A minibinder for NADH-quinone oxidoreductase subunit C

The target was NADH-quinone oxidoreductase subunit C from Bacillota.

Target sequence: MIEKATALVEELSKKFDYVEVNEQSTVIIPADKLLEFMQALRDDYGMDFLTNETAADYPSENKFEVIYNISSIEKGFTIMVKTSVDRDNPELPSVFPIWGGANWQEREIYDLMGIVFTGHPNLVRILMPYDYEGHPLRKDFQWKGGRE

Starting binder: GLSEEEVVKGYQERKNERRAEALEKLFERPPNYSIERIEREKEKQKEDIKEEVKDYVPKYRPKVRKLLMAQAEAQIKVVEEFGEEVLEELKKRQ

In silico complex, binder last:
Amino acid sequence: MIEKATALVEELSKKFDYVEVNEQSTVIIPADKLLEFMQALRDDYGMDFLTNETAADYPSENKFEVIYNISSIEKGFTIMVKTSVDRDNPELPSVFPIWGGANWQEREIYDLMGIVFTGHPNLVRILMPYDYEGHPLRKDFQWKGGRE
Amino acid sequence: GLSEEEVVKGYQERKNERRAEALEKLFERPPNYSIERIEREKEKQKEDIKEEVKDYVPKYRPKVRKLLMAQAEAQIKVVEEFGEEVLEELKKRQ
Repeated sequence: MIEKATALVEELSKKFDYVEVNEQSTVIIPADKLLEFMQALRDDYGMDFLTNETAADYPSENKFEVIYNISSIEKGFTIMVKTSVDRDNPELPSVFPIWGGANWQEREIYDLMGIVFTGHPNLVRILMPYDYEGHPLRKDFQWKGGRE
Repeated sequence: GLSEEEVVKGYQERKNERRAEALEKLFERPPNYSIERIEREKEKQKEDIKEEVKDYVPKYRPKVRKLLMAQAEAQIKVVEEFGEEVLEELKKRQ
């Protein structure tokens, strides 16, 4: 399992000149290569299931990271892919057209972090009320209600 | 291969910290939750799964359906528990 994931990650780093790999064998890619890379993962490498998509806030670096766990259903292994977006203009293409399992996961990220996934079919809040102002998992979020 | 348990566990491991943090920040503003909204979202997700399954080759479709349903059930549980935990926390603070 880990050997298959590591072998694929090394192959990807040789195939795609924009791929970086860290010491945990995480694939790191530029945001403007996201859909090209992810489509190739599904079509050319058989990575056909999005197990998880989440995000982390790094205010000191003025960025969000978006993290994807992508699996092969038949072979049963998973790789991790990360990309970064500018915190001041947090937009990233949705991977919903590639893996429909992204639907609610991207809505959760939008709801809590405020990252906009372009091309998502219905990007509305799912945990917070529809009219809630702000994105409560941002590290600089300040609660405005509840006083008095 | 990929199992339903792995799908559910992977989702829950990634979401639990974020969910707990969101709950902590919400307790000073009561949420305006609608049960009808949650039920409509559940039904739409089931419909979306039927369409997603069609993107797979036929021999994998039964397994894909099971995996997508397990993932959806885990996601729905997180949403439902979030609402219940927020309401319960608000009761403690009154």

All structures and binding effects described here were computed rather than measured, and would need experimental confirmation.

1. The binder with p.Arg14Met was predicted to be a hit comparable to the running best, the starting design. In helix 1, Arg14 had only grazed target Thr54 and Ile67, whereas the flexible, nonpolar methionine settled against target Asn52 and Thr54. The added packing brought no net benefit, and the mutation was not kept.

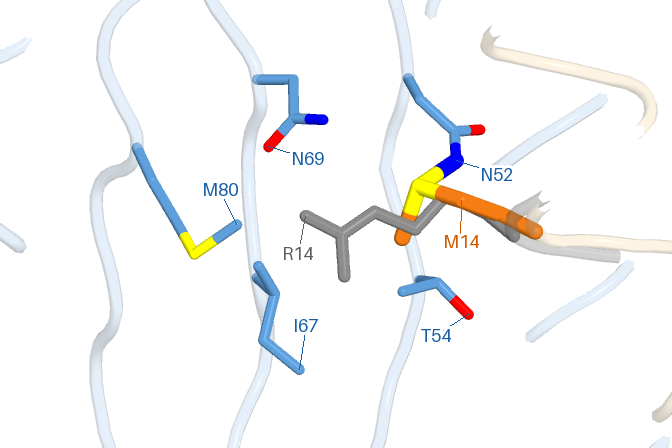
Binder p.Arg14Met, with the old side chain gray, the new one orange, and target residues including Asn52, Thr54 and Ile67 blue. These views use one predicted model apiece and draw its polar contacts as dashes; the discussion ignores those that don't recur across predictions.

2. The interface of p.Asp55Glu/p.Lys63Leu/p.Val79Lys was predicted to be worse than that of the running best, and the variant was dropped. It could not be placed reliably on the target. Binder Lys63 had rested on target Ile73, and binder Val79 on target Leu127. A new charge beside that leucine may have been costly, although no mutation was tested alone.

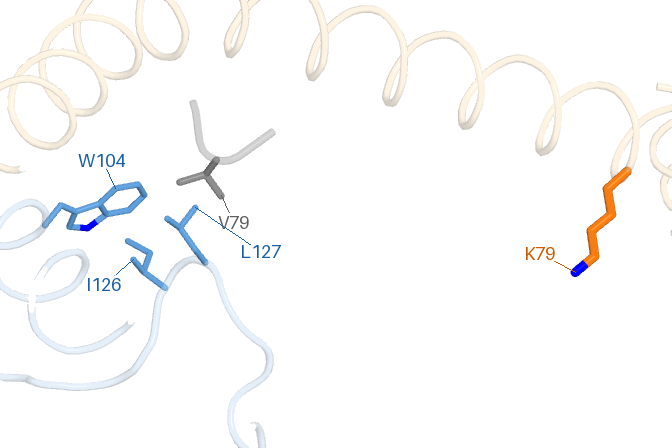
Binder p.Val79Lys laid onto the earlier pose, with target Trp104, Ile126 and Leu127.

3. In the p.Gln45Arg/p.Tyr56Phe/p.Val78Ile variant, modelled binding was far stronger than in the running best, and all three mutations were carried forward. In helix 2, Arg45 lay against target Trp104, as glutamine had. Binder Phe56 still touched target Asp48 but, lacking a hydroxyl, lost the hydrogen bond to its backbone; it also left target Ile73. Binder Ile78 made no steady contact. A new hydrogen bond from binder Glu41 to target Tyr130 may have helped, but the contacts did not readily explain so large a gain.

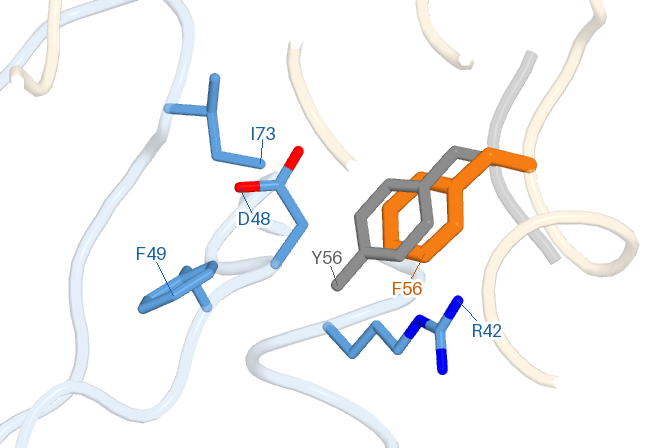
Binder p.Tyr56Phe with target Asp48, Phe49 and Ile73.

4. Compared with the running best, the binder carrying p.Glu28Tyr/p.Glu52Asp showed a predicted loss of affinity and was set aside. Binder Tyr28 added target Phe141 to an existing contact with target Trp143. Binder Asp52, one carbon shorter than glutamate, scarcely reached target Gly100, where Glu52 had packed. The shorter reach may have outweighed the new aromatic contact.

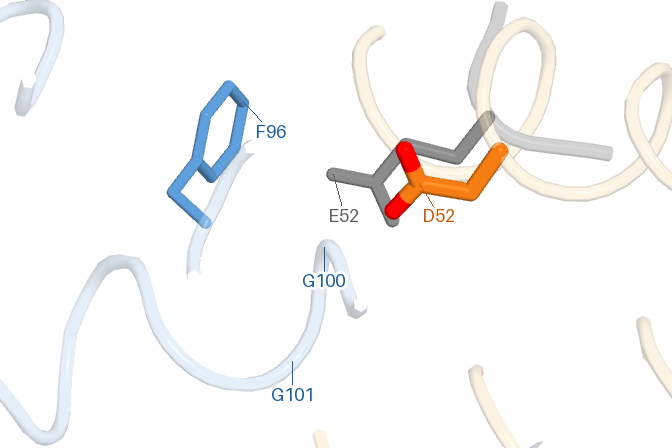
Binder p.Glu52Asp with target Phe96, Gly100 and Gly101.

5. The binder with p.Leu26Trp/p.Tyr33Trp was predicted to be a far weaker hit than the running best and was discarded. Binder Leu26 had fitted against target Met128, Pro129 and Tyr132, with binder Tyr33 touching the same proline. No dependable pose emerged, perhaps because this target loop left too little room for two bulky indole rings.

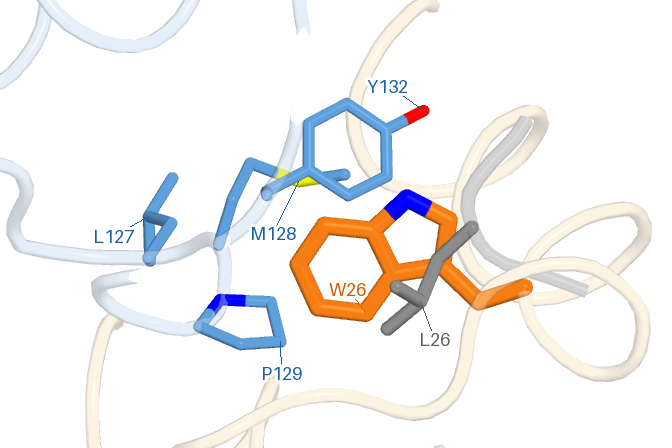
Binder p.Leu26Trp laid onto the earlier pose, with target Met128, Pro129 and Tyr132.

6. For p.Glu52Lys, the computed interface was far worse than that of the running best, so glutamate stayed. Binder Glu52 had lain against target Gly100, and the variant's placement was too uncertain to assign contacts. This single mutation suggested that the site tolerated a long, positive side chain poorly, although the glycine contact alone did not explain why.

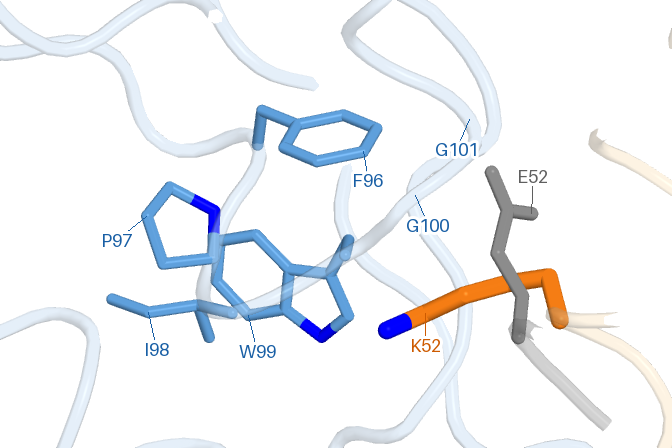
Binder p.Glu52Lys with target Phe96, Trp99 and Gly100.

7. In the p.Ala22Thr/p.Leu26Ser/p.Arg37Ala variant, predicted binding was far weaker than in the running best, and nothing was retained. No trustworthy complex was obtained. Small, polar serine would be a poor substitute for binder Leu26 against target Met128, Pro129 and Tyr132. Nor could alanine reproduce the hydrogen bonds from binder Arg37 to the backbone of target Leu127 and Met128. Either loss could have mattered.

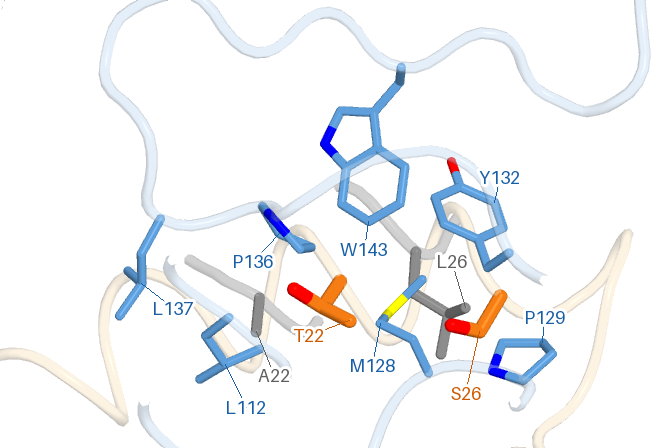
Binder p.Ala22Thr/p.Leu26Ser with target Leu112, Met128, Pro129 and Tyr132.

8. Relative to the running best, p.Leu2Lys/p.Arg45Gln/p.Ile76Val showed a large loss of computed affinity and was rejected. Its position on the target was unresolved. Binder Leu2 had nestled among target Phe49, Thr51, Ser71 and Ile73, a partly hydrophobic patch that probably suited lysine less well. Binder Arg45 and Ile76 had both touched target Trp104, so shortening them offered another possible explanation.

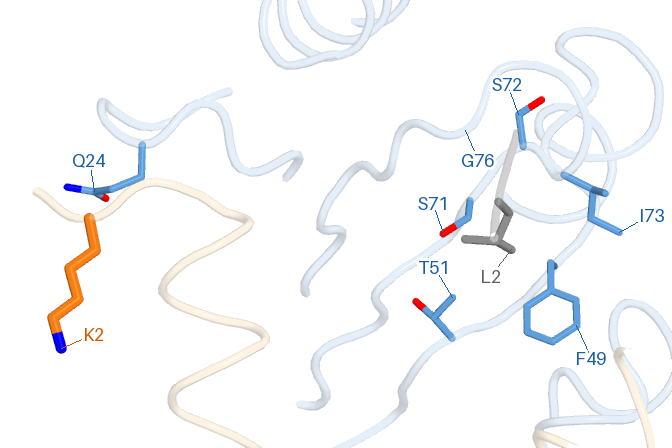
Binder p.Leu2Lys laid onto the earlier pose, with target Phe49, Thr51, Ser71 and Ile73.

9. The binder with p.Lys15Met was predicted to be a stronger hit than the running best and replaced it. Binder Lys15 had formed a salt bridge with target Glu108 and a hydrogen bond to the backbone of target Glu53. Methionine kept only the packing against Glu108, but binder Arg14 and Arg18 both gained salt bridges to that glutamate. Removing one of several crowded positive charges may have let its neighbours pair more effectively.

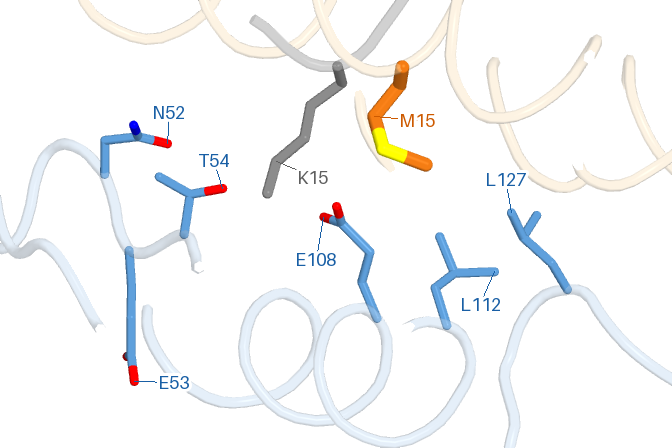
Binder p.Lys15Met with target Glu53, Glu108 and Leu112.

10. The modelled interface of p.Arg18Lys/p.Gln71Met/p.Ile78Phe was far worse than that of the running best, and the variant was dropped. Binder Lys18 still touched target Leu137 but lost arginine's links to target Glu108 and the Ala55 backbone. Binder Met71 rested on target Thr51, without the amide that had hydrogen-bonded to the backbone of target Leu50 and Thr51. Closer packing of binder Phe78 against target Leu127 apparently could not offset these polar losses.

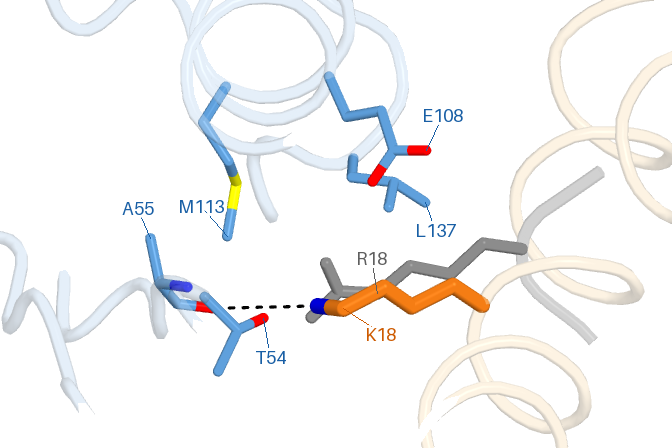
Binder p.Arg18Lys with target Ala55, Glu108 and Leu137.

11. In the p.Met15Gly/p.Phe56Tyr variant, binding was expected to be far weaker than in the running best, and neither mutation was kept. Binder Gly15 lost the contact with target Glu108, and glycine's flexibility may also have loosened helix 1. Binder Tyr56 regained its hydrogen bond to the backbone of target Asp48, showing that restoring a bond did not guarantee a better prediction.

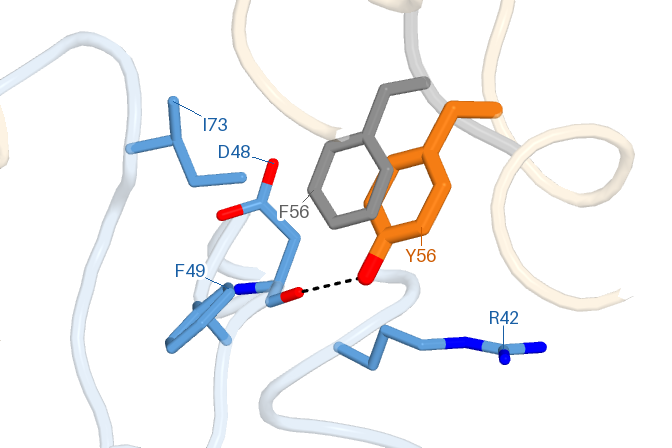
Binder p.Phe56Tyr with target Asp48, Phe49 and Ile73.

12. Compared with the running best, the binder carrying p.Arg18Glu/p.Gly83His showed a large predicted gain in affinity and took its place. Binder Glu18 stayed against target Leu137 while giving up the bonds to target Ala55 and Glu108. In helix 3, His83 reached target Leu127, where glycine had offered no side chain. The pose also shifted, separating the like charges of binder Arg37 and target Arg107. The benefit may have come from this wider rearrangement, and neither mutation could be credited alone.

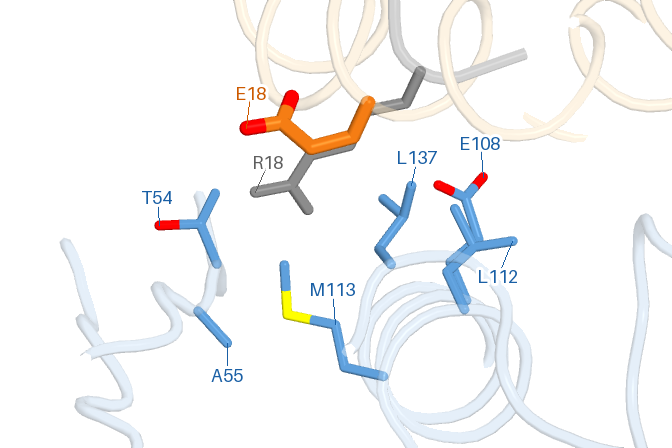
Binder p.Arg18Glu with target Ala55, Glu108 and Leu137.

13. For p.Glu52Phe/p.Phe82Met/p.His83Leu, the predicted interface was worse than that of the running best, which stayed in place. In the shifted pose, binder Glu52 had hydrogen-bonded to target Trp104 and Asn122 and formed a salt bridge with target Arg107. Phenylalanine exchanged these for packing against target Phe96, Gly100, Asn103 and Trp104, possibly a poor trade. Meanwhile, binder Met82 lost target Met128, and binder Leu83 only brushed target Leu127.

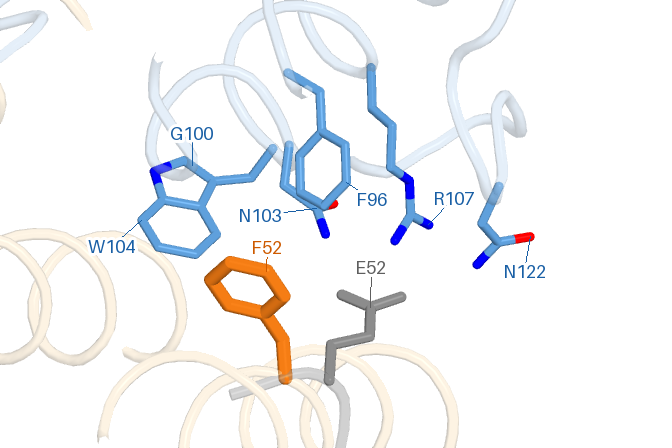
Binder p.Glu52Phe with target Phe96, Trp104, Arg107 and Asn122.

14. The binder with p.Glu18Ile/p.Glu21Lys/p.His83Lys was computed to be a far weaker hit than the running best and was discarded. Binder residues 18 and 21 still touched target Leu137, but binder Lys83 lost target Leu127. The pose moved, and the salt bridge between binder Arg19 and target Glu108 disappeared. The more positive net charge or the missing histidine ring could have unsettled the arrangement.

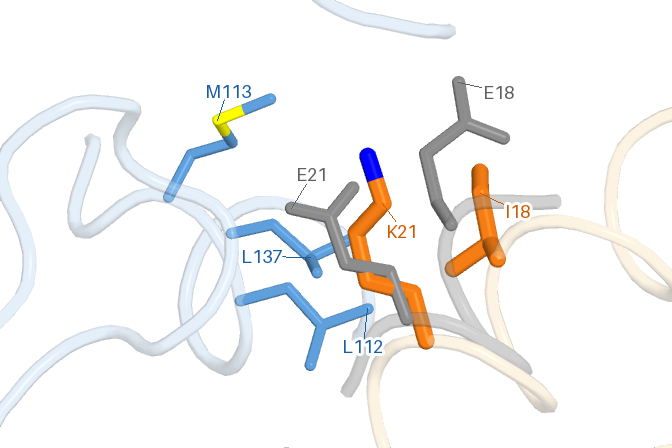
Binder p.Glu18Ile/p.Glu21Lys with target Leu112, Met113 and Leu137.

15. In the p.Ile49Asp/p.Lys63Asn/p.Phe82Trp variant, modelled binding was far weaker than in the running best, and the mutations were not kept. The binder adopted a different pose: its Asp49 lost isoleucine's packing against target Trp104, and its Asn63 lost lysine's salt bridge to target Glu74. Binder Trp82 met target Phe49 instead of Leu127 and Met128. Removing a hydrophobic contact and a charge pair while enlarging a ring plausibly disrupted the earlier fit.

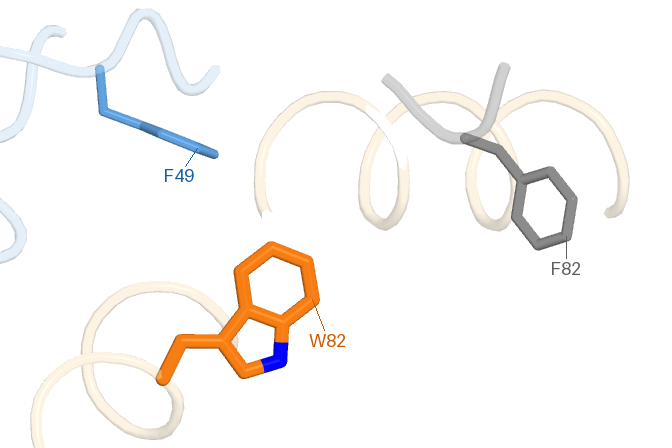
Binder p.Phe82Trp with target Phe49, the old binder laid onto the new pose.

The best design overall was variant 12, predicted to bind far better than the start. It carried p.Lys15Met/p.Arg18Glu/p.Gln45Arg/p.Tyr56Phe/p.Val78Ile/p.Gly83His.

Final binder: GLSEEEVVKGYQERMNEERAEALEKLFERPPNYSIERIEREKEKRKEDIKEEVKDFVPKYRPKVRKLLMAQAEAQIKIVEEFHEEVLEELKKRQ

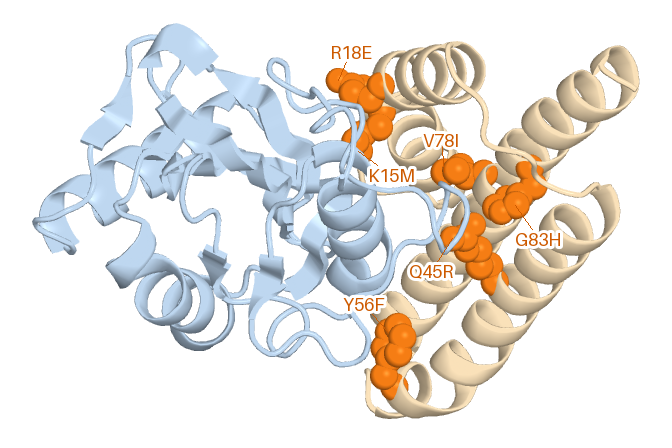
The final complex, with the target pale blue, the binder pale orange, and side chains that differ from the start as orange spheres.

The predictions favored nonpolar or ring-shaped side chains over three target patches. Binder Leu2, Leu67 and Leu68 covered the surface around target Phe49 and Ile73. Binder Ile49, Val53 and Phe56 gathered around target Trp104. Binder Leu26, Tyr33, Val79, Phe82 and His83 lined the target loop from Ile126 to Pro129.

Around these patches, they favored well-matched polar groups: positive binder Arg14 and Arg19 for target Glu108, binder Lys63 for target Glu74, and a full-length glutamate at binder position 52 for target Arg107. Binder Arg45 and Gln71 supplied hydrogen bonds to the target backbone. Neutral methionine was preferred to lysine at binder position 15.

The predictions disfavored lysine at binder position 52. Less certainly, because these mutations came in groups, they also argued against new charges at binder positions 2, 49, 79 and 83, a much larger or smaller residue at 26, tryptophan at 82, glycine at 15, and loss of the amide at 71.